Redesigning a minibinder against Halobacteriovorax arginase

The target was arginase from Halobacteriovorax, a member of the enzyme family that hydrolyses arginine to ornithine and urea. The binding site combined helices and loops, offering both hydrophobic surface and charged side chains.

Target sequence: MKEDIKDIQTQLDKRAASKLRIEPLNDFKNSNLKNIFILSESDLGVVRNGGRRGAAFGPKAIVNTLLKMTTHKQKENGLKSIRSLQPYTPFTQQQSEDISSITEILKSYTYSHICHLGGGHDHIYPLLKALNTRTNKIAVINIDAHLDTRTDLETHSGTPFRQFANEVEGDFKLIQLGIHDFANEISNYTPLNKSEMEIYSVSQLRKETSNFTAVQAFMDKVTQDLCEFTIILSLDCDAISSQSMEAVSAVNHNGLELSFVRDIFSWYYSLDQKQKFCGIYEYNPIFDNLSNKGARALASLIEPFL

Starting binder, 70 residues in four helices: DDDDRDDRLLERFIARRVEKILANSKSLEALRELVDSYPEEYRYRVLRVAARRLSRRKDEDLLEALIDSF

Computed backbone of the complex, before any changes:
């Protein structure tokens, strides 16, 4: 038990000098960190949507995988967990508290990129609300098999973009990449309040993007009118083909290739936007491969931009 | 590589302990105690190993109870 963990930790400590560094935010004295990981370790939104539990453990599994990667450049990454399952807090109170926590981080770290690691996709809503305190022009590039615009009376992991659209101050644009019509009720396509939504299916993306340059050109085209907007990248892991990502509630055999998602990340981090905001959601490590296949796929998306 | 080898060793230690619990007591409390005995950052791995073993044994009630207890 403790003995076997101690032996493994000793080996990790010896190798730590060449590994990617991620340290608690409280250990830093200045606000000029390259990147901050914000961990929302709750899957209550998934439970409210009738999904299987486990995504609450996703953030730690991703961070643990990142910590094993060799780095060729020394960059300091902060980490702050803002939400745990214990002690229990009602869902709507969790969202209110998380908005406040993220807002305080954004006030203190105005140049650091944010990598938000969640449980369910519901966690994008507190991030967007916190950003809306700083800007009235928000655009989300959402990589997802699902629209997450359900019209349900109670909020959950399937409602965050409609929830935000009903509350946004200013302009909200949503660009949906990787959508399957069969995975979405027709009511999900109901126009968002005061907001524009563009939807690109997997088959449209395959027709228009055959290589890295085509992905860049496509993304430049669909975002050409967003120069005044703060652009957020949101990834639901169920958008990714099961070849690379099976650790989700709804395995997607005809999903996006990991290389396409990587090319979107490359496009995003090359933007002339000083502070980047990326959310990664719905990864459930309890159902990942024993070799951490899913966590490694996600780490490969994140590490190049740290 | 060495990180992959360390991961496999940890998984084997966890699997051995899970099987011992299932052979002797088969209780939610014993499985919870096992999970809680590991540092928080490793608990998902204990849950993963336990989930696989319970699924092989077709003990879906205990599997769901274990996952839901967190």

The binder's third helix lay against target F57 and A61 and the loop from P285 to N292, while acidic residues in its first helix paired with target R15, K19 and K68. All structures and binding effects described here were computed, not measured. Each candidate was built on and compared with the best design so far, called the incumbent.

Candidate 1. In silico, R17E+E40R lowered affinity for the target. Binder R17 in helix 1 had formed a salt bridge with target D4, and binder E40 in helix 3 another with target K60. Reversing both charges plausibly turned attraction into repulsion, but the candidate could not be placed reliably. The starting design remained the incumbent.

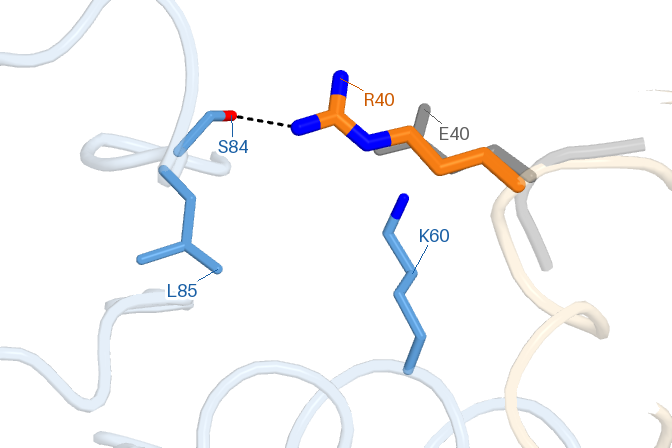
E40R is shown with target K60, S84 and L85, with the old side chain gray, the new one orange and target residues blue. Here and below, any dashes link polar atoms that lie close in one sampled model; some don't hold up in repeat predictions, and the text doesn't count them.

Candidate 2. Put simply, Y44W+R48Q+S69N was predicted to make the binder stick less tightly. In helix 3, Y44 had rested on target F57, A61 and P285, and R48 had hydrogen-bonded to target P285, N289 and N292. Binder S69 had no steady partner. No dependable complex emerged to show which replacement mattered, and the set was dropped.

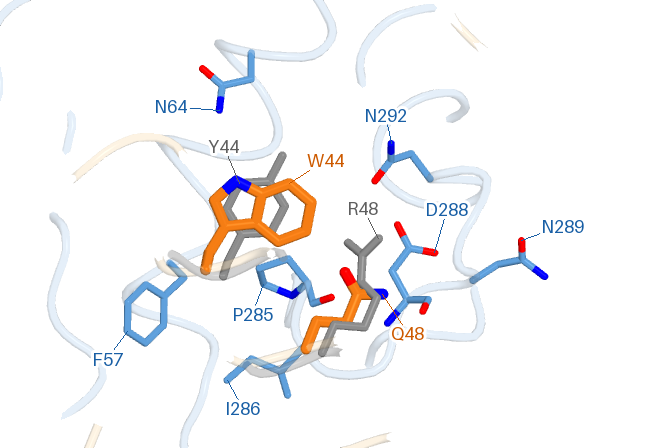
R48Q and Y44W are overlaid on the earlier pose, with target F57, P285, I286 and N292.

Candidate 3. With Y44W+V49H+S55R applied, predicted binding went up. The larger W44 ring kept tyrosine's partners, while two previously unengaged positions in helix 3 reached the target loop: H49 met L290 and R55 met F287. Broader packing may have outweighed the loss of binder R48's hydrogen bond to target P285. All three replacements were carried forward.

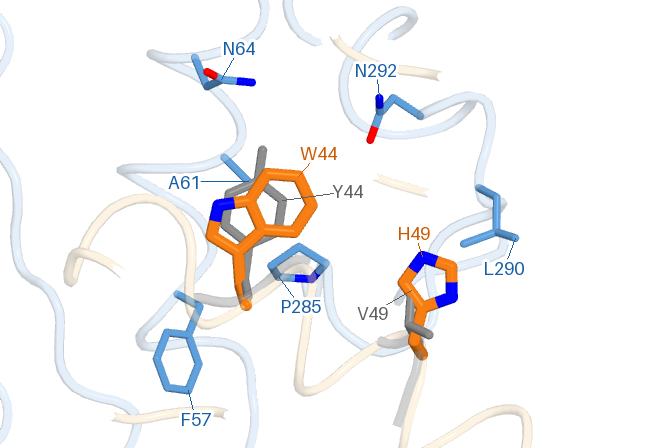
Y44W and V49H are shown with target F57, A61, P285 and L290.

Candidate 4. In silico, D7P+R52K+R55F lowered affinity sharply. Binder D7 had paired with target K68, and binder R52 and R55 had leaned on target L290 and F287. Proline removed a charge and may have distorted helix 1, although no reliable arrangement was found to confirm this. The incumbent stood.

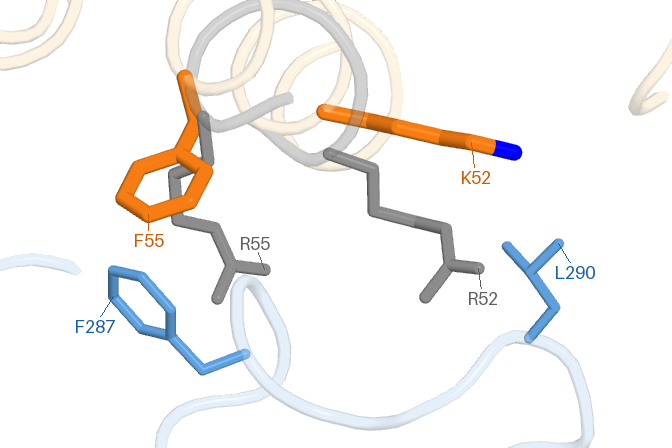
Binder R52K and R55F are shown with target F287 and L290.

Candidate 5. D7I+E40D+E60M was expected to make the binder stick less tightly. Binder I7 touched target K68 but could not form a salt bridge, and the shorter D40 scarcely reached target K60. In helix 4, M60 gave up a marginal contact with target R52. The lost charge pairs were the likely cost, and the candidate was set aside.

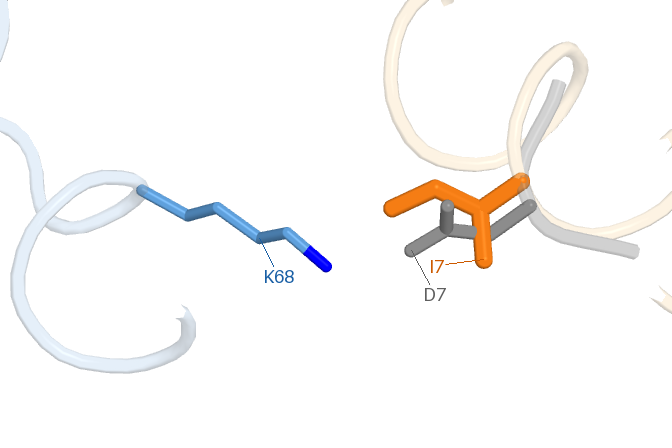
D7I is shown with target K68.

Candidate 6. When D7Q+R45Y+R55V was applied, computed binding fell steeply. Replacing binder R45 removed a positive charge near target K68, but the set also removed the aspartate paired with that lysine and the arginine lying against target F287. The candidate's placement was too uncertain to separate these effects, and the incumbent stayed.

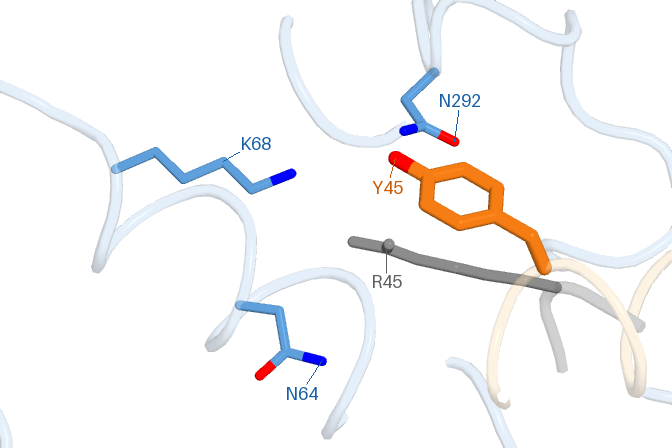
R45Y is shown with target N64, K68 and N292.

Candidate 7. In silico, D7N+L47F+I67F greatly reduced affinity. Binder L47 had fitted against target F57 and I286, and I67 in helix 4 against target R53 and F287. The new rings may have crowded these spaces, while N7 lacked the charge to pair with target K68. No trustworthy complex was obtained, and nothing was kept.

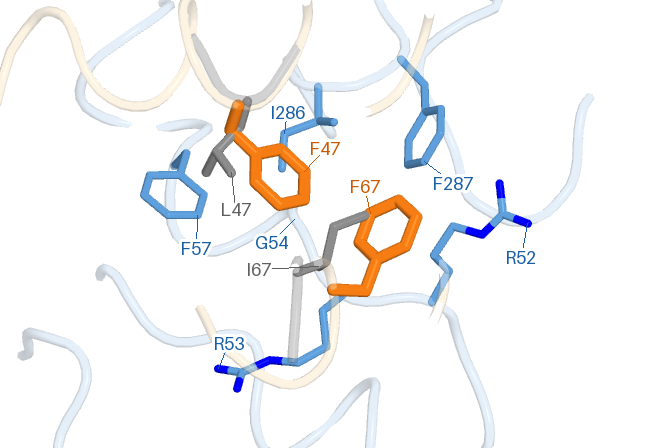
I67F and L47F are overlaid on the earlier pose, with target R53, F57, I286 and F287.

Candidate 8. Put simply, E64K+F70Y was predicted to leave the binder sticking about as before. Binder E64 had only grazed target R52, so reversing its charge apparently cost little. The terminal Y70 kept an aromatic ring on target F57. Binder I67 gained contact with target I286, without a clear benefit, and the incumbent was retained.

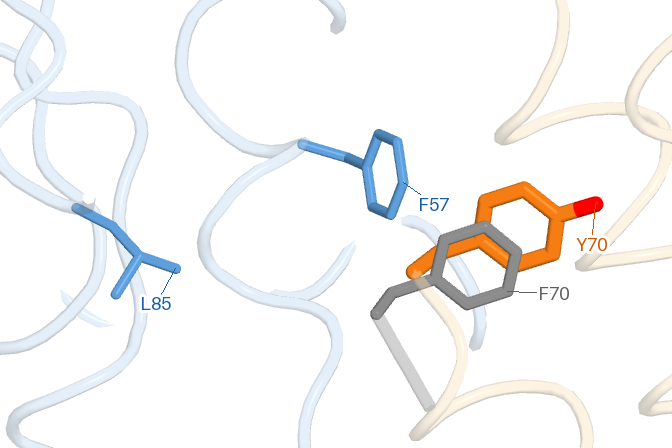
F70Y is shown with target F57 and L85.

Candidate 9. With D6E+R43T in place, modelled binding rose. Neither residue at binder position 6 held a steady contact in this comparison. In helix 3, however, T43 settled against target F57 where arginine had no lasting partner, and binder I67 reached target I286. Extra packing around F57 was a plausible cause, though not isolated. Both replacements entered the incumbent.

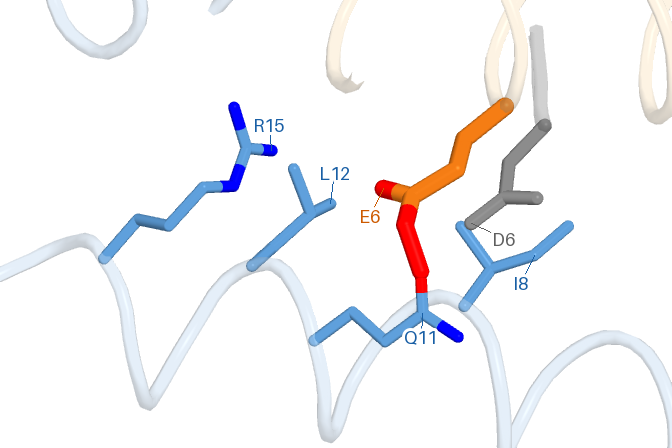
D6E is shown with target I8, Q11, L12 and R15.

Candidate 10. In silico, D3I+E11D+L47W lowered affinity markedly. In helix 1, I3 forfeited a salt bridge to target R15, while position 11 remained marginal. Binder W47 kept target F57 but lost I286, and binder T43 and I67 lost F57 and I286 respectively. The bulky ring may have disturbed this cluster, despite new contacts from binder F70. The candidate was rejected.

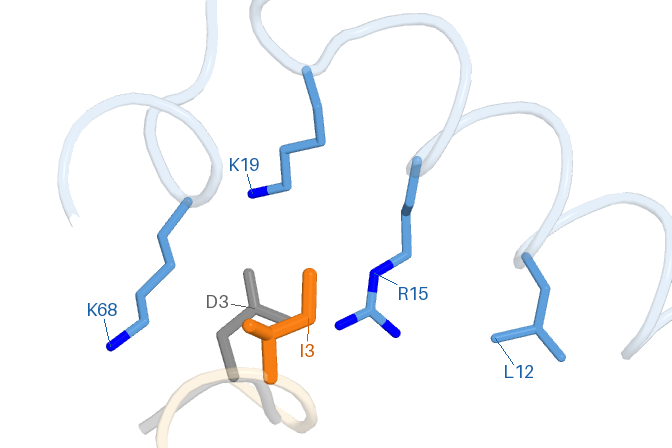
D3I is shown with target L12, R15, K19 and K68.

Candidate 11. D36R+R48Q+R52H was predicted to make the binder stick more tightly. Binder Q48 hydrogen-bonded to the backbone of target P285 instead of N289 and kept the bond to N292. Binder H52 still lay on target L290, and R36 in helix 2 had no steady partner. Binder W44 gained target N292 and A51 gained target I286, suggesting a closer fit, although binder D3 lost its salt bridge. All three were adopted, so W44 and Q48, discarded together in candidate 2, now shared the incumbent.

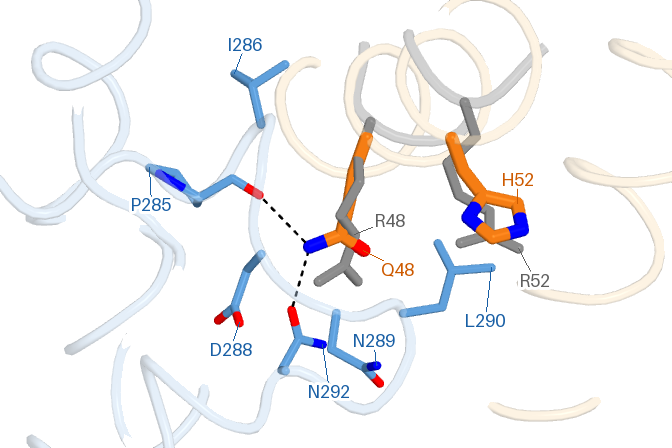
Binder R48Q and R52H are shown with target P285, I286, N289, L290 and N292.

Candidate 12. Once W44H+R45N+Q48V was applied, predicted binding dropped a long way. Binder W44 had spanned target F57, A61, N64, P285 and N292, whereas histidine reached only F57 and A61. Binder V48 touched target I286 but had no side-chain group for hydrogen bonding. These losses probably outweighed any relief from removing binder R45's charge near target K68. The incumbent held.

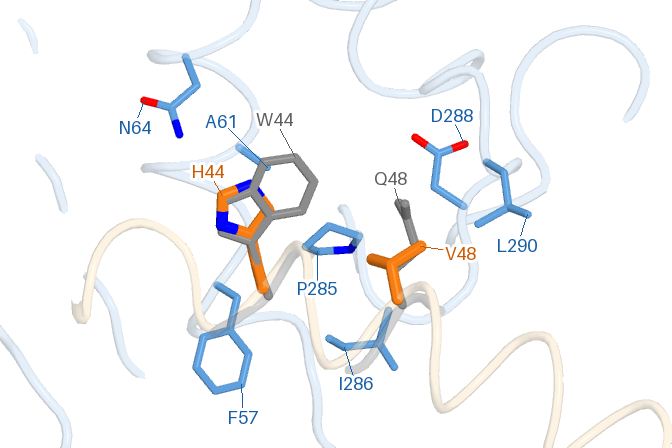
W44H and Q48V are shown with target F57, A61, N64, P285 and I286.

Candidate 13. In silico, W44S+Q48I+R55V weakened affinity severely. In helix 3, serine removed the broad ring, isoleucine the hydrogen-bonding amide, and valine the long side chain that had reached target F287. The candidate had no well-defined position on the target, consistent with a stripped central interface, and was discarded.

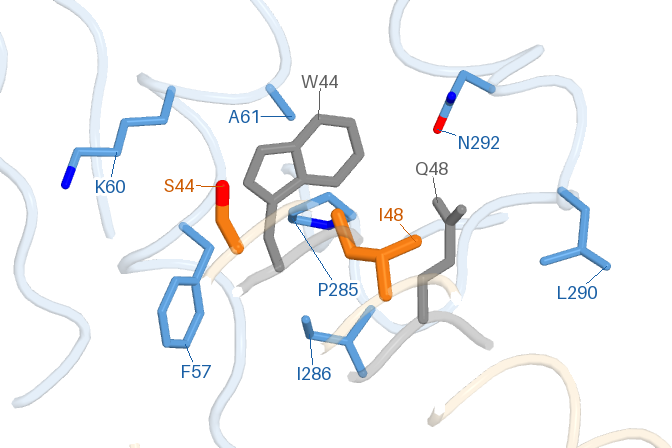
Q48I and W44S are overlaid on the earlier pose, with target F57, P285, I286 and N292.

Candidate 14. Put simply, D1A+D7H+D68E was expected to loosen the binder's hold. The salt bridges from binder D1 to target K19 and from D7 to target K68 disappeared, while position 68 still only brushed target R53. Binder R45 traded its closeness to target K68 for a hydrogen bond to the L290 backbone, apparently too little compensation. The incumbent was unchanged.

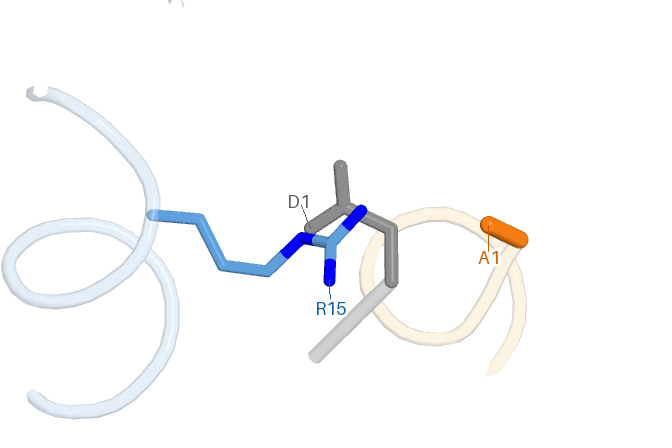
D1A is shown with target R15, with the old binder overlaid on the new pose.

Candidate 15. With D7N+W44N+E60A applied, computed binding went far down. Binder positions 7 and 60 lost their salt bridges to target K68 and R52, and N44 engaged only target F57, albeit with a hydrogen bond to its backbone. The binder shifted, taking T43 off target F57 and Q48 off target I286. New hydrogen bonds from binder R45 seemingly could not offset this, and the set was dropped.

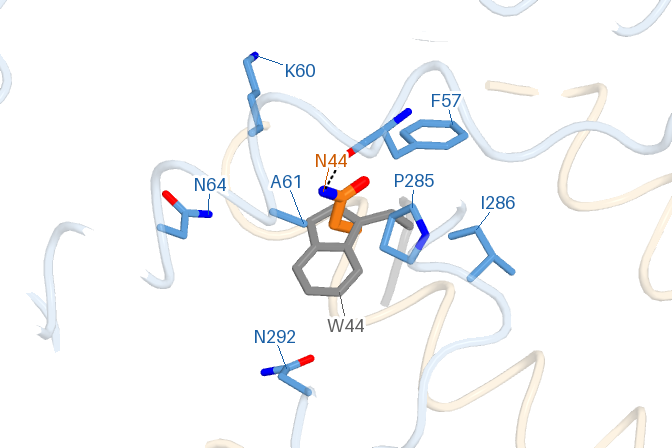
W44N is shown with target F57, A61, N64, P285 and N292.

Candidate 16. In silico, E64Q+D68A lowered affinity. Yet helix 4 gained contacts: Q64 met target R52 and hydrogen-bonded to the backbone of target R53, which binder A68 also touched. The contacts did not explain the result, though removing negative charge near these arginines may have weakened longer-range attraction. The incumbent stayed.

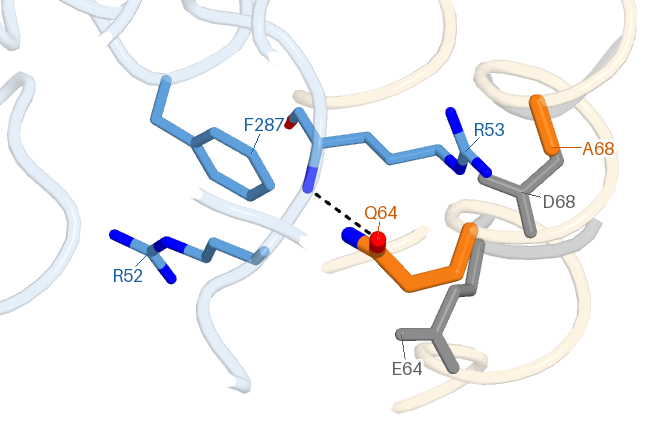
E64Q and D68A are shown with target R52, R53 and F287.

Candidate 17. D7N+L47I+D68P was predicted to make the binder stick less tightly. Binder N7 lost the salt bridge to target K68, I47 kept leucine's partners, and P68 met target F57 as the binder shifted. Binder R45 and S69 gained hydrogen bonds, but T43 and A51 left target F57 and I286. Lost charge pairing or a proline-distorted helix 4 could have contributed. None was kept.

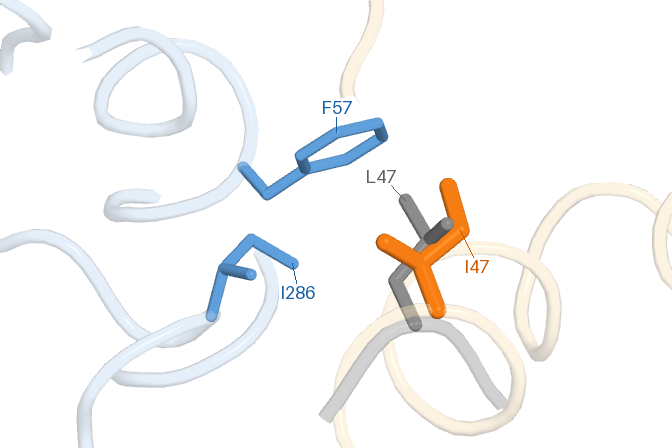
L47I is shown with target F57 and I286.

The best design was candidate 11, which carried D6E+D36R+R43T+Y44W+R48Q+V49H+R52H+S55R. It was predicted to bind far better than the start, with a confidently modelled interface.

Final sequence: DDDDREDRLLERFIARRVEKILANSKSLEALRELVRSYPEEYTWRVLQHAAHRLRRRKDEDLLEALIDSF

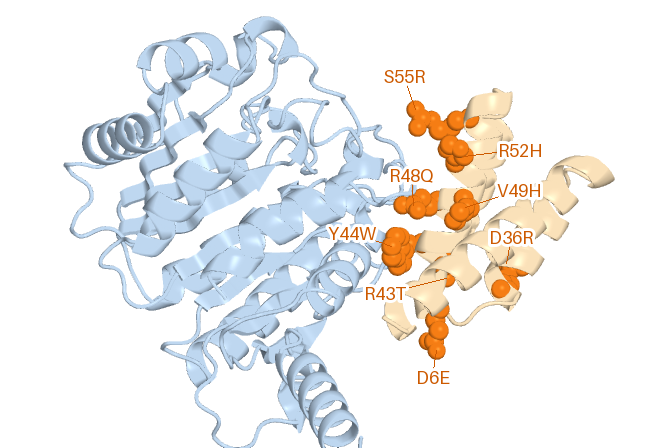
The final complex is shown with the target pale blue, the binder pale orange and side chains that differ from the start as orange spheres.

The predictions favored an interface carried by helix 3, although grouped replacements left each position's share an inference. They preferred a broad aromatic ring at binder position 44, spanning target F57 and P285, and a hydrogen-bonding side chain such as glutamine at 48. Compact binder residues T43, L47 and A51 covered target F57 and I286. Binder H49 and H52 covered target L290, and binder R55, L63 and I67 met target F287.

Around this core, the predictions favored acidic side chains at binder positions 1, 7, 40 and 60, facing target K19, K68, K60 and R52 respectively, though the pairing at 40 was not a steady contact in the final complex. They disfavored sets that shrank W44, put an aromatic ring at 47, made 48 purely hydrophobic, neutralized D7 or both E64 and D68, or introduced proline into a helix.